Shaping a minibinder for sarcosine oxidase subunit gamma

The target is the gamma subunit of sarcosine oxidase from Pseudomonadota. Its site combines an exposed strand edge, a neighbouring helix and several loops.

Target sequence: MSELANNVKNPSLEASERTGLTVTHVAARRGARASLDDVARAVFGVSLPSSPKAVEAKGALIVWTGPDQWLIVQKDGTGLDHYAELAKAFNGLASLVDVTDSRTIFRIAASRPSETLLRSMGIDFHDNSFWPGDVAITHVSHLGVIVWRLPDGTAYDFACARTYSRDFADWLRKSVA

Starting binder, 72 residues: MRRLERRFRRVVRKALRRFRRSLERQYGKPIEVTEAVEVEEFDDEPWVRVTFSAPAVDISYELWLRLEDFEN

The predicted pose of the binder on its target:
């Protein structure tokens, strides 16, 4: 875990790093999308999103990150290896990578300062343009940042590579200062 | 596929205006924006990635459109 992830605080945005998570990148294998959705329905009760949406089901947040690609965000549980369970369930249908240690997720409560931040990233925050459950794929100072509004509308999450967490946190501070 | 349908172009232009306007409101000045269009295929289904860039503020945004959605 990077030192920067533990020290990020932006008083004007009240950002916090989400911890205690398992994050899995999933990419559907060619020809397997329908079967993958069948397994996703068995595992989560929902198919995987086919558009820039984040859905929450059975303790997992499933975030569309590109065609046939997703991040699955799950809270760690005692004795439960989420990555291994997904790898078993999706065997042969998707390529999976455990990105828990290579991704940092910041959470910011939905508020006027967070809407101001979204504008600085070129995201139109009007209700008909960035709804609860919407995903935006952005780059900030050449750093890939995936932004999603929680399905319940209470917060925004920002996912970036852990090695760039400090640079992103610096950008957050400067863009609202 | 790099060929753009009329309706597809309308969606892209609207999204570009929103991207630029959001940045101009935030930064308080005119913001030059560019776009790059790439066609990619996933499981024999063509998608278009339109990347909007504002170099002066070092921000970009990816709009992903499935061509099937624009054929009717």
């Amino acid at each position: 875990m990077s030192e920067l992830a533990n020290n990020v605080k932006n008083p004007s945005l009240e950002a916090s790093e989400r911890t205690g998570l398992t994050v899995t990148h999933v990419a559907a294998r060619r020809g397997a999308r329908a079967s993958l959705d069948d397994v996703a329905r068995a595992v989560f009760g929902v198919s995987l999103p086919s558009s820039p949406k984040a859905v929450e089901a059975k303790g997992a947040l499933i975030v569309w990150t590109g065609p046939d690609q997703w991040l699955i965000v799950q809270k760690d549980g005692t004795g439960l290896d989420h990555y291994a369970e997904l790898a078993k369930a999706f065997n042969g249908l998707a390529s999976l990578v455990d990105v828990t240690d290579s991704r940092t997720i910041f959470r910011i409560a939905a508020s006027r300062p967070s809407e101001t931040l979204l504008r600085s990233m070129g995201i139109d925050f009007h209700d008909n343009s960035f709804w609860p459950g919407d995903v935006a794929i952005t780059h900030v100072s050449h750093l890939g940042v995936i932004v999603w509004r929680l399905p319940d509308g209470t917060a925004y999450d920002f996912a970036c590579a852990r090695t760039y967490s400090r640079d992103f946190a610096d950008w957050l501070r400067k863009s609202v200062a | 596929m790099r060929r753009l349908e009329r309706r597809f172009r309308r969606v892209v232009r609207k999204a570009l205006r929103r991207f630029r306007r959001s940045l101009e409101r935030q930064y308080g000045k005119p913001i030059e924006v560019t776009e790059a269009v790439e066609v990619e295929e996933f499981d024999d289904e063509p998608w278009v990635r339109v990347t909007f860039s504002a170099p002066a503020v070092d921000i970009s945004y990816e709009l992903w459109l499935r061509l099937e959605d624009f054929e009717n």

The binder's first helix lies against target Arg119 to Asp124, and its third strand pairs with target Ile137 to Ser141. All structures and binding effects here are computed estimates that experiments would have to confirm. Each step changes the parent, meaning the best binder so far.

Step 1. What do L23S, Y61S and E62L do together?

Result: Computed binding goes down sharply. Binder Leu23 rests on target Ser120 and Gly122, whereas the small, polar serine finds no steady partner, and binder Tyr27 stops packing against target Ser120. Leu62 keeps the backbone bond to target Ile137, and Ser61, like the tyrosine, only grazes the target. Lost helix packing is a plausible cause.

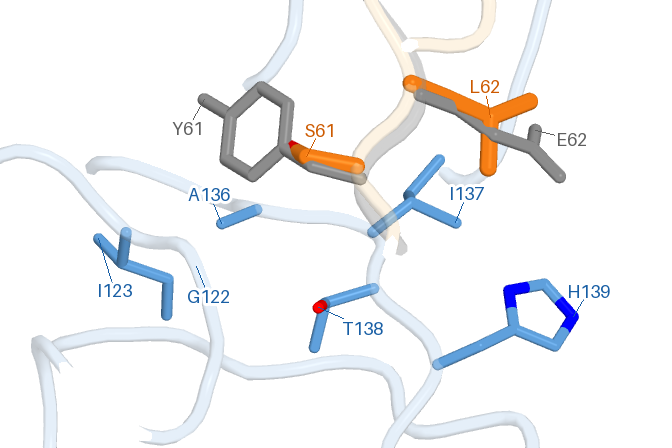
Y61S and E62L near target Ile137 and Thr138, with old side chains gray, new ones orange and target residues blue. Dashes in these pictures mark polar contacts in a single prediction; the discussion ignores those that don't recur across predictions.

Step 2. How does the binder fare with R18Y, Q26E and Y61F?

Result: Predicted binding is greatly reduced, and no reliable complex emerges. In the parent, Arg18 touches target Asp124, and Gln26 lies on target Arg119 and Ser120. The changes remove a positive charge, add a negative one and drop a hydroxyl at position 61, but their effects cannot be separated.

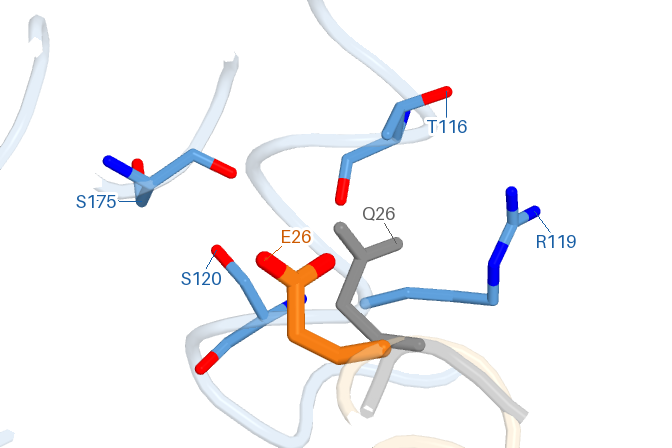
Q26E near target Arg119 and Ser120, overlaid on the parent's pose.

Step 3. What follows from F19N, S60N and Y61A?

Result: The trio is predicted to destabilize the complex severely, leaving its geometry uncertain. The parent's Phe19 covers target Gly122, and its Ser60 hydrogen-bonds to target His139. Glycine has no side chain, so a broad ring can approach closely. Losing two aromatic rings may remove both that cover and support for the binder's fold.

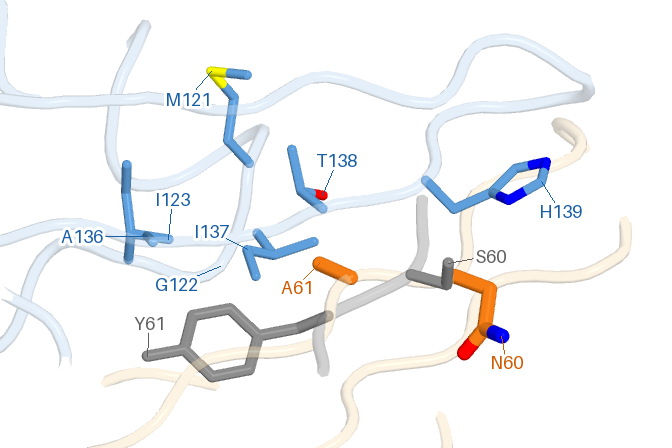
Y61A and S60N near target Ile137, Thr138 and His139.

Step 4. What happens with Y27S and E62S?

Result: Computed binding drops steeply. Binder Tyr27 packs on target Ser120 and hydrogen-bonds to its backbone, while Ser27 does neither, probably for lack of reach. Neighbouring Leu23 loses that target residue too. Binder Ser62 retains the backbone bond to target Ile137 but no longer packs against it.

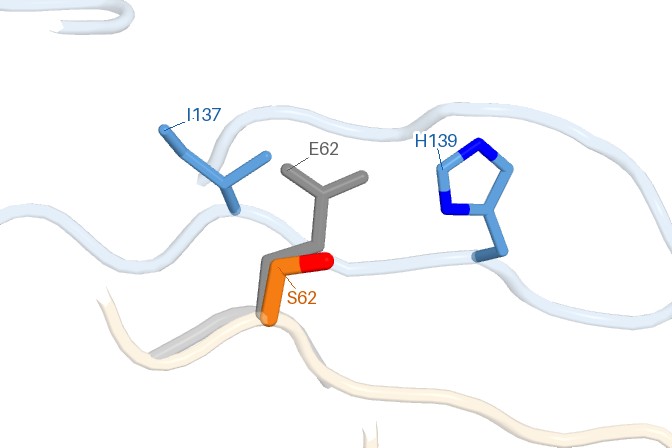
E62S beside target Ile137 and His139.

Step 5. What is the effect of L23I, Y61L and E62A?

Result: Predicted binding is much reduced, with no dependable placement of the binder. Isoleucine branches closer to the backbone than leucine and may fit less well over target Ser120 and Gly122. Alanine offers target Ile137 less surface than glutamate did, and position 61 shrinks too, so the cause stays open.

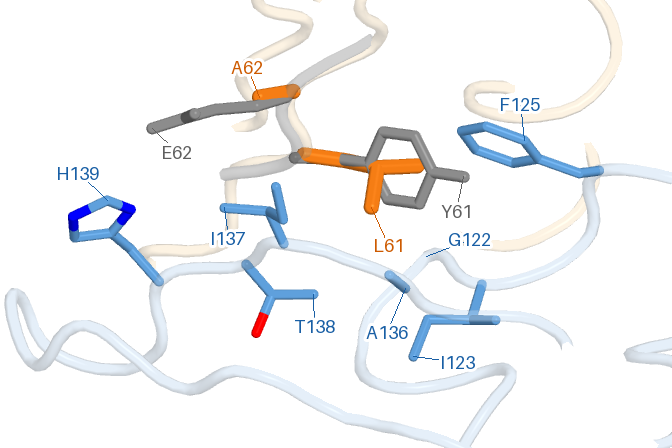
Y61L and E62A near target Ala136 to His139.

Step 6. How do A15R, F42V and Y61L affect the complex?

Result: They are predicted to stabilize it, and this design becomes the parent. Binder Val42 touches target Pro67 and Asp68, where phenylalanine touched only Pro67. Leu61 skims the target much as tyrosine did, and position 15 has no steady contact before or after. These modest differences do not clearly explain the gain.

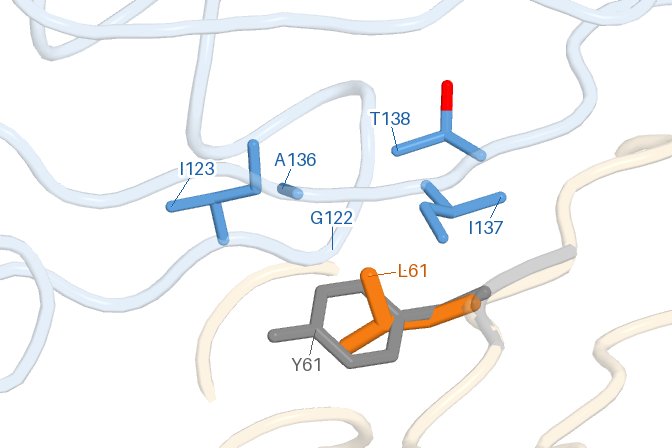
Y61L near target Gly122, Ile137 and Thr138.

Step 7. What comes of L23P and E62V?

Result: Computed binding goes down a long way. Binder Pro23 gives up leucine's packing and only brushes target Arg119. Binder Gln26 loses target Arg119 and Ser120, and Tyr27 loses its hydrogen bond. Proline lacks a backbone NH and probably distorts the helix, whereas Val62 preserves the contacts with target Ile137.

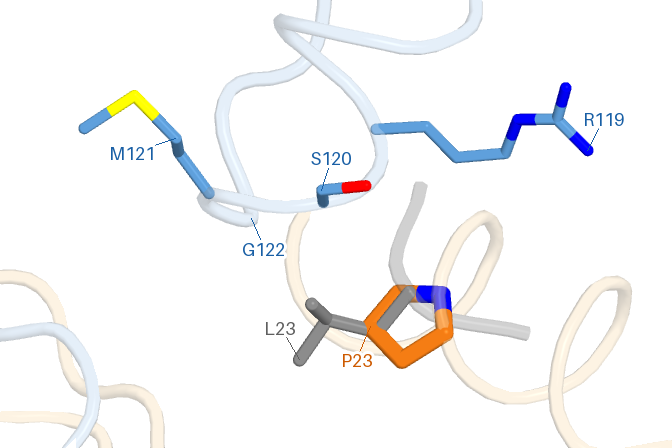
L23P beside target Arg119 to Gly122.

Step 8. What do F19D and D58Y do?

Result: The pair is predicted to destabilize the complex greatly, and no trustworthy arrangement is found. Aspartate puts a charge where the binder's ring covered target Gly122, which could be costly to bury. Bulky tyrosine replaces an aspartate that contacted target Ser141 and His142. Either change could contribute.

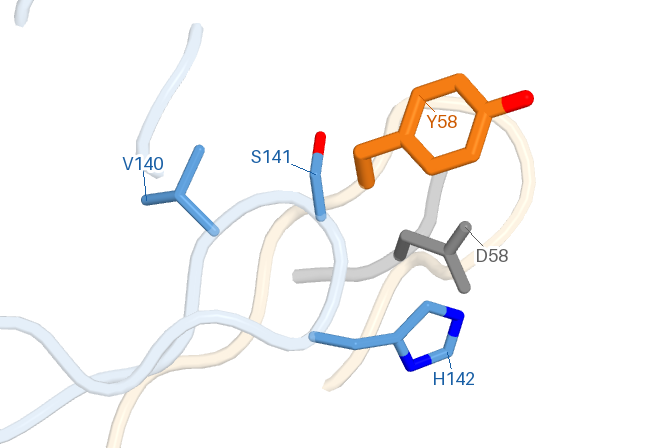
D58Y beside target Val140, Ser141 and His142.

Step 9. How does the binder respond to S60R and L61I?

Result: Predicted binding is reduced. Binder Arg60 keeps serine's backbone bond to target His139 and adds packing and another hydrogen bond there. Ile61 settles against target Ile123, Phe125 and Thr138, closer than leucine did. Binder Ser22, however, loses target Gly122, so a fuller strand contact may come at the helix's expense.

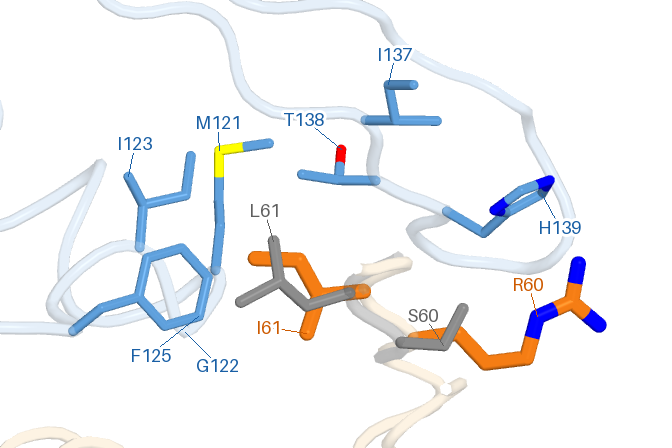
L61I and S60R near target Ile123, Phe125, Thr138 and His139.

Step 10. What happens with R18S and E62Q?

Result: Predicted binding is essentially unchanged, and the parent stays. Binder Ser18 still touches target Asp124 but lacks arginine's salt bridge to target Asp127. Gln62 meets target Ile137 just as glutamate did. Neither charge appears essential.

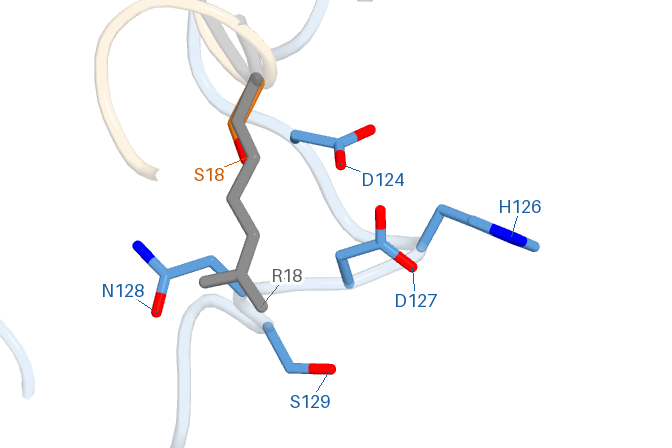
R18S near target Asp124, His126 and Asp127.

Step 11. What follows from R18L and L23Q?

Result: Computed binding falls sharply. Binder Leu18 lies on target Asp124 and His126, without the salt bridge. Gln23 trades leucine's packing for a hydrogen bond to the backbone of target Arg119, while binder Ser22 loses target Gly122 and Tyr27 loses target Ser120. Since the bridge seemed dispensable in step 10, position 23 is the likelier cause.

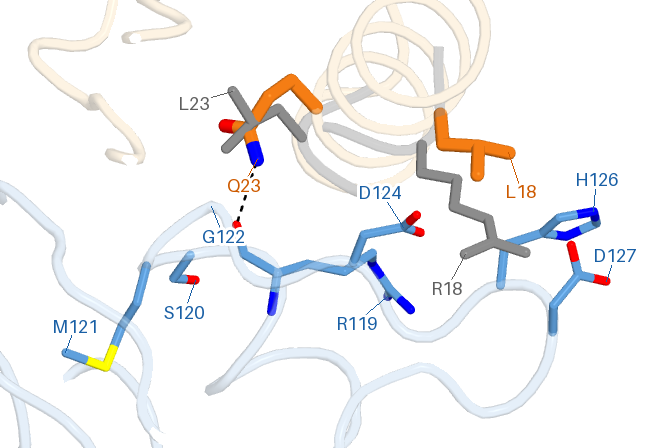
R18L and L23Q near target Arg119, Ser120, Gly122 and Asp124.

Step 12. What is the effect of R21H and L23K?

Result: They are predicted to destabilize the complex strongly. Binder Arg21 forms a salt bridge with target Asp124 and packs on target His126, whereas histidine only grazes the latter. Lys23 bonds to the backbone of target Arg119, and binder Ser22 and Tyr27 lose the same contacts as in step 11. A polar bond seems a poor substitute for leucine's fit.

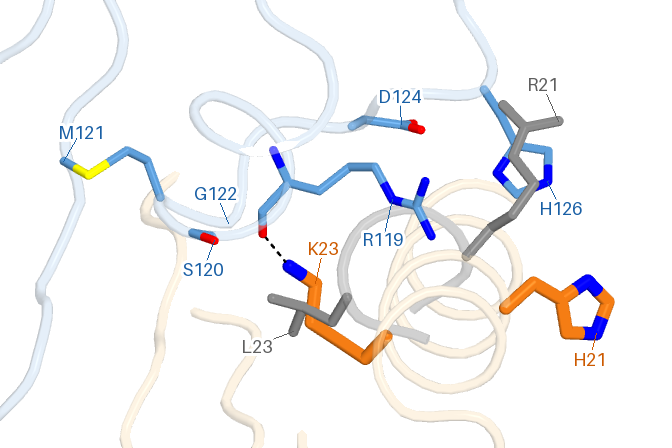
L23K and R21H near target Arg119, Ser120, Asp124 and His126.

Step 13. How does the binder fare with R18W, L23R and I59A?

Result: Predicted binding is greatly reduced, and the binder's position is unresolved. Tryptophan cannot form Arg18's salt bridge, and arginine brings a positive charge to position 23, near target Arg119. Alanine is probably too short to reach the hydrophobic target residues Met121 and Val140 as Ile59 did. All three could matter.

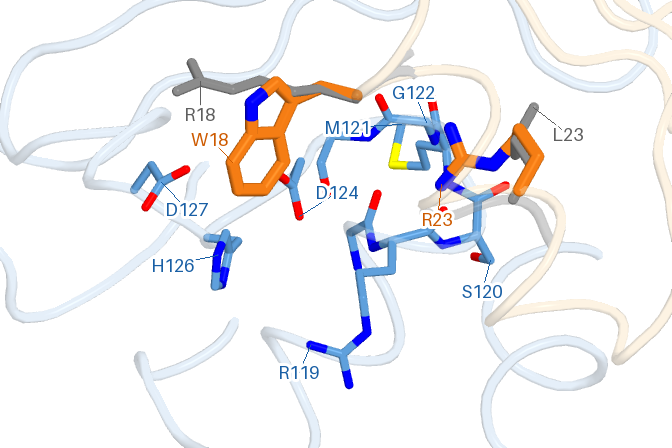
R18W and L23R near target Arg119 to Asp127, overlaid on the parent's pose.

Step 14. What comes of R21A and S60A?

Result: Computed binding stays about level, so the parent is retained. Binder Ala21 gives up arginine's contacts with target Asp124 and His126, which further implicates position 23 in step 12. Ala60 keeps serine's bond to target His139, since that bond uses only backbone atoms.

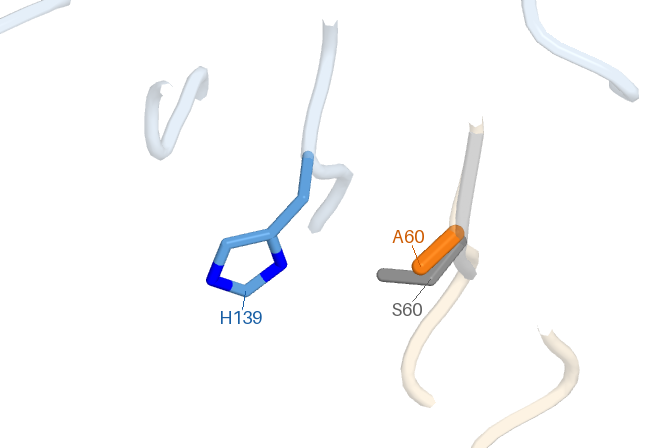
S60A beside target His139.

Step 15. What do R18N and Q26A do together?

Result: Computed binding goes up, and both changes pass into the new parent. Binder Asn18 hydrogen-bonds to target Asp124, replacing the salt bridge to target Asp127. Ala26 still packs on target Arg119 and Ser120. Binder Ser22 gains a hydrogen bond to the backbone of target Ile123, and Arg25 now packs on target Arg119. The shorter side chains may let the helix sit more snugly, though neither is tested alone.

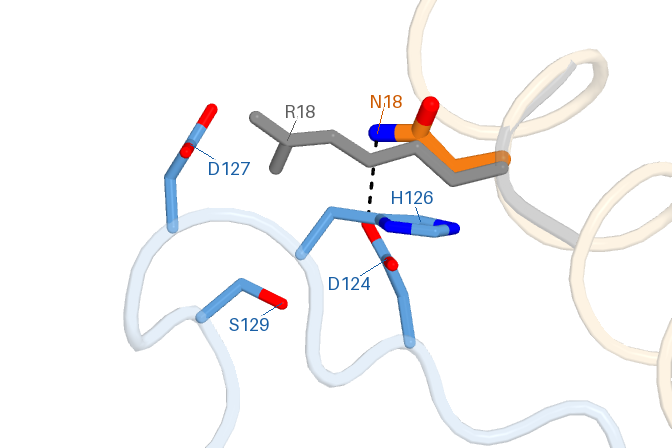
R18N near target Asp124, His126 and Asp127.

Step 16. What happens with D58L and L61M?

Result: Predicted binding is about the same, and the parent stands. Binder Leu58 keeps the backbone bond to target Ser141 and swaps aspartate's hydrogen bond to target His142 for packing. Met61 rests on target Gly122 and Ile123, making closer contact than leucine to no evident benefit.

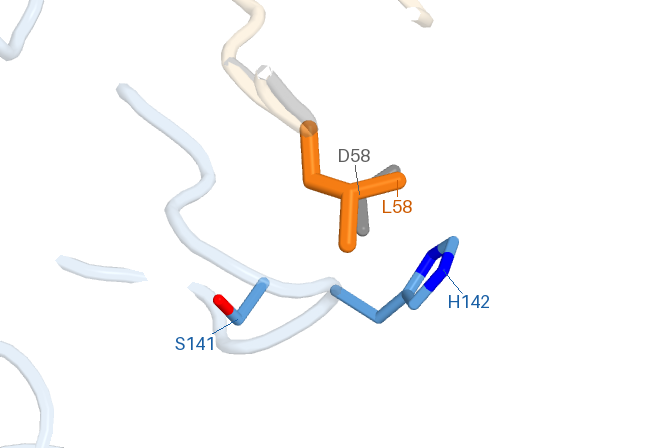
D58L beside target Ser141 and His142.

The best design overall comes from step 15 and carries A15R, R18N, Q26A, F42V and Y61L. Its predicted binding is improved over the start, and its interface is modelled with confidence.

Final binder: MRRLERRFRRVVRKRLRNFRRSLERAYGKPIEVTEAVEVEEVDDEPWVRVTFSAPAVDISLELWLRLEDFEN

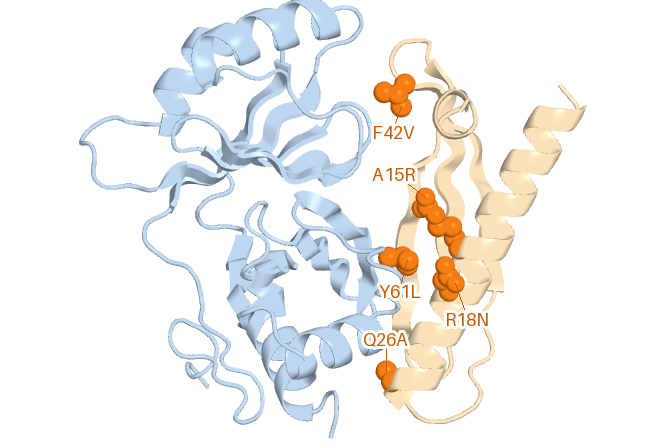
The final complex, with the target pale blue, the binder pale orange and side chains that differ from the start as orange spheres.

The predictions favor a helix fitted closely over target Arg119 to Asp124. Keep binder Phe19 over target Gly122, Leu23 over target Ser120 and Gly122, and Tyr27 reaching the backbone of target Ser120. Every design replacing one of these fares far worse, although always alongside other changes. Compact Asn18 and Ala26 are favored as a pair, while salt bridges from binder positions 18 and 21 appear optional.

Along the strand, the models favor backbone pairing of binder positions 58, 60 and 62 with target Ser141, His139 and Ile137. These positions tolerate leucine, alanine and glutamine respectively. Hydrophobic binder Ile59 meets target Met121, Val140 and Trp171, and leucine or methionine suits position 61. Nearby, binder Val42 touches target Pro67 and Asp68, while the binder's Trp47 and Trp64, never varied, cover target Pro67 and the target's own Trp64.

Avoid proline in the helix, polar or charged replacements at binder positions 19 and 23, and extra contacts that come at the cost of the helix's fit.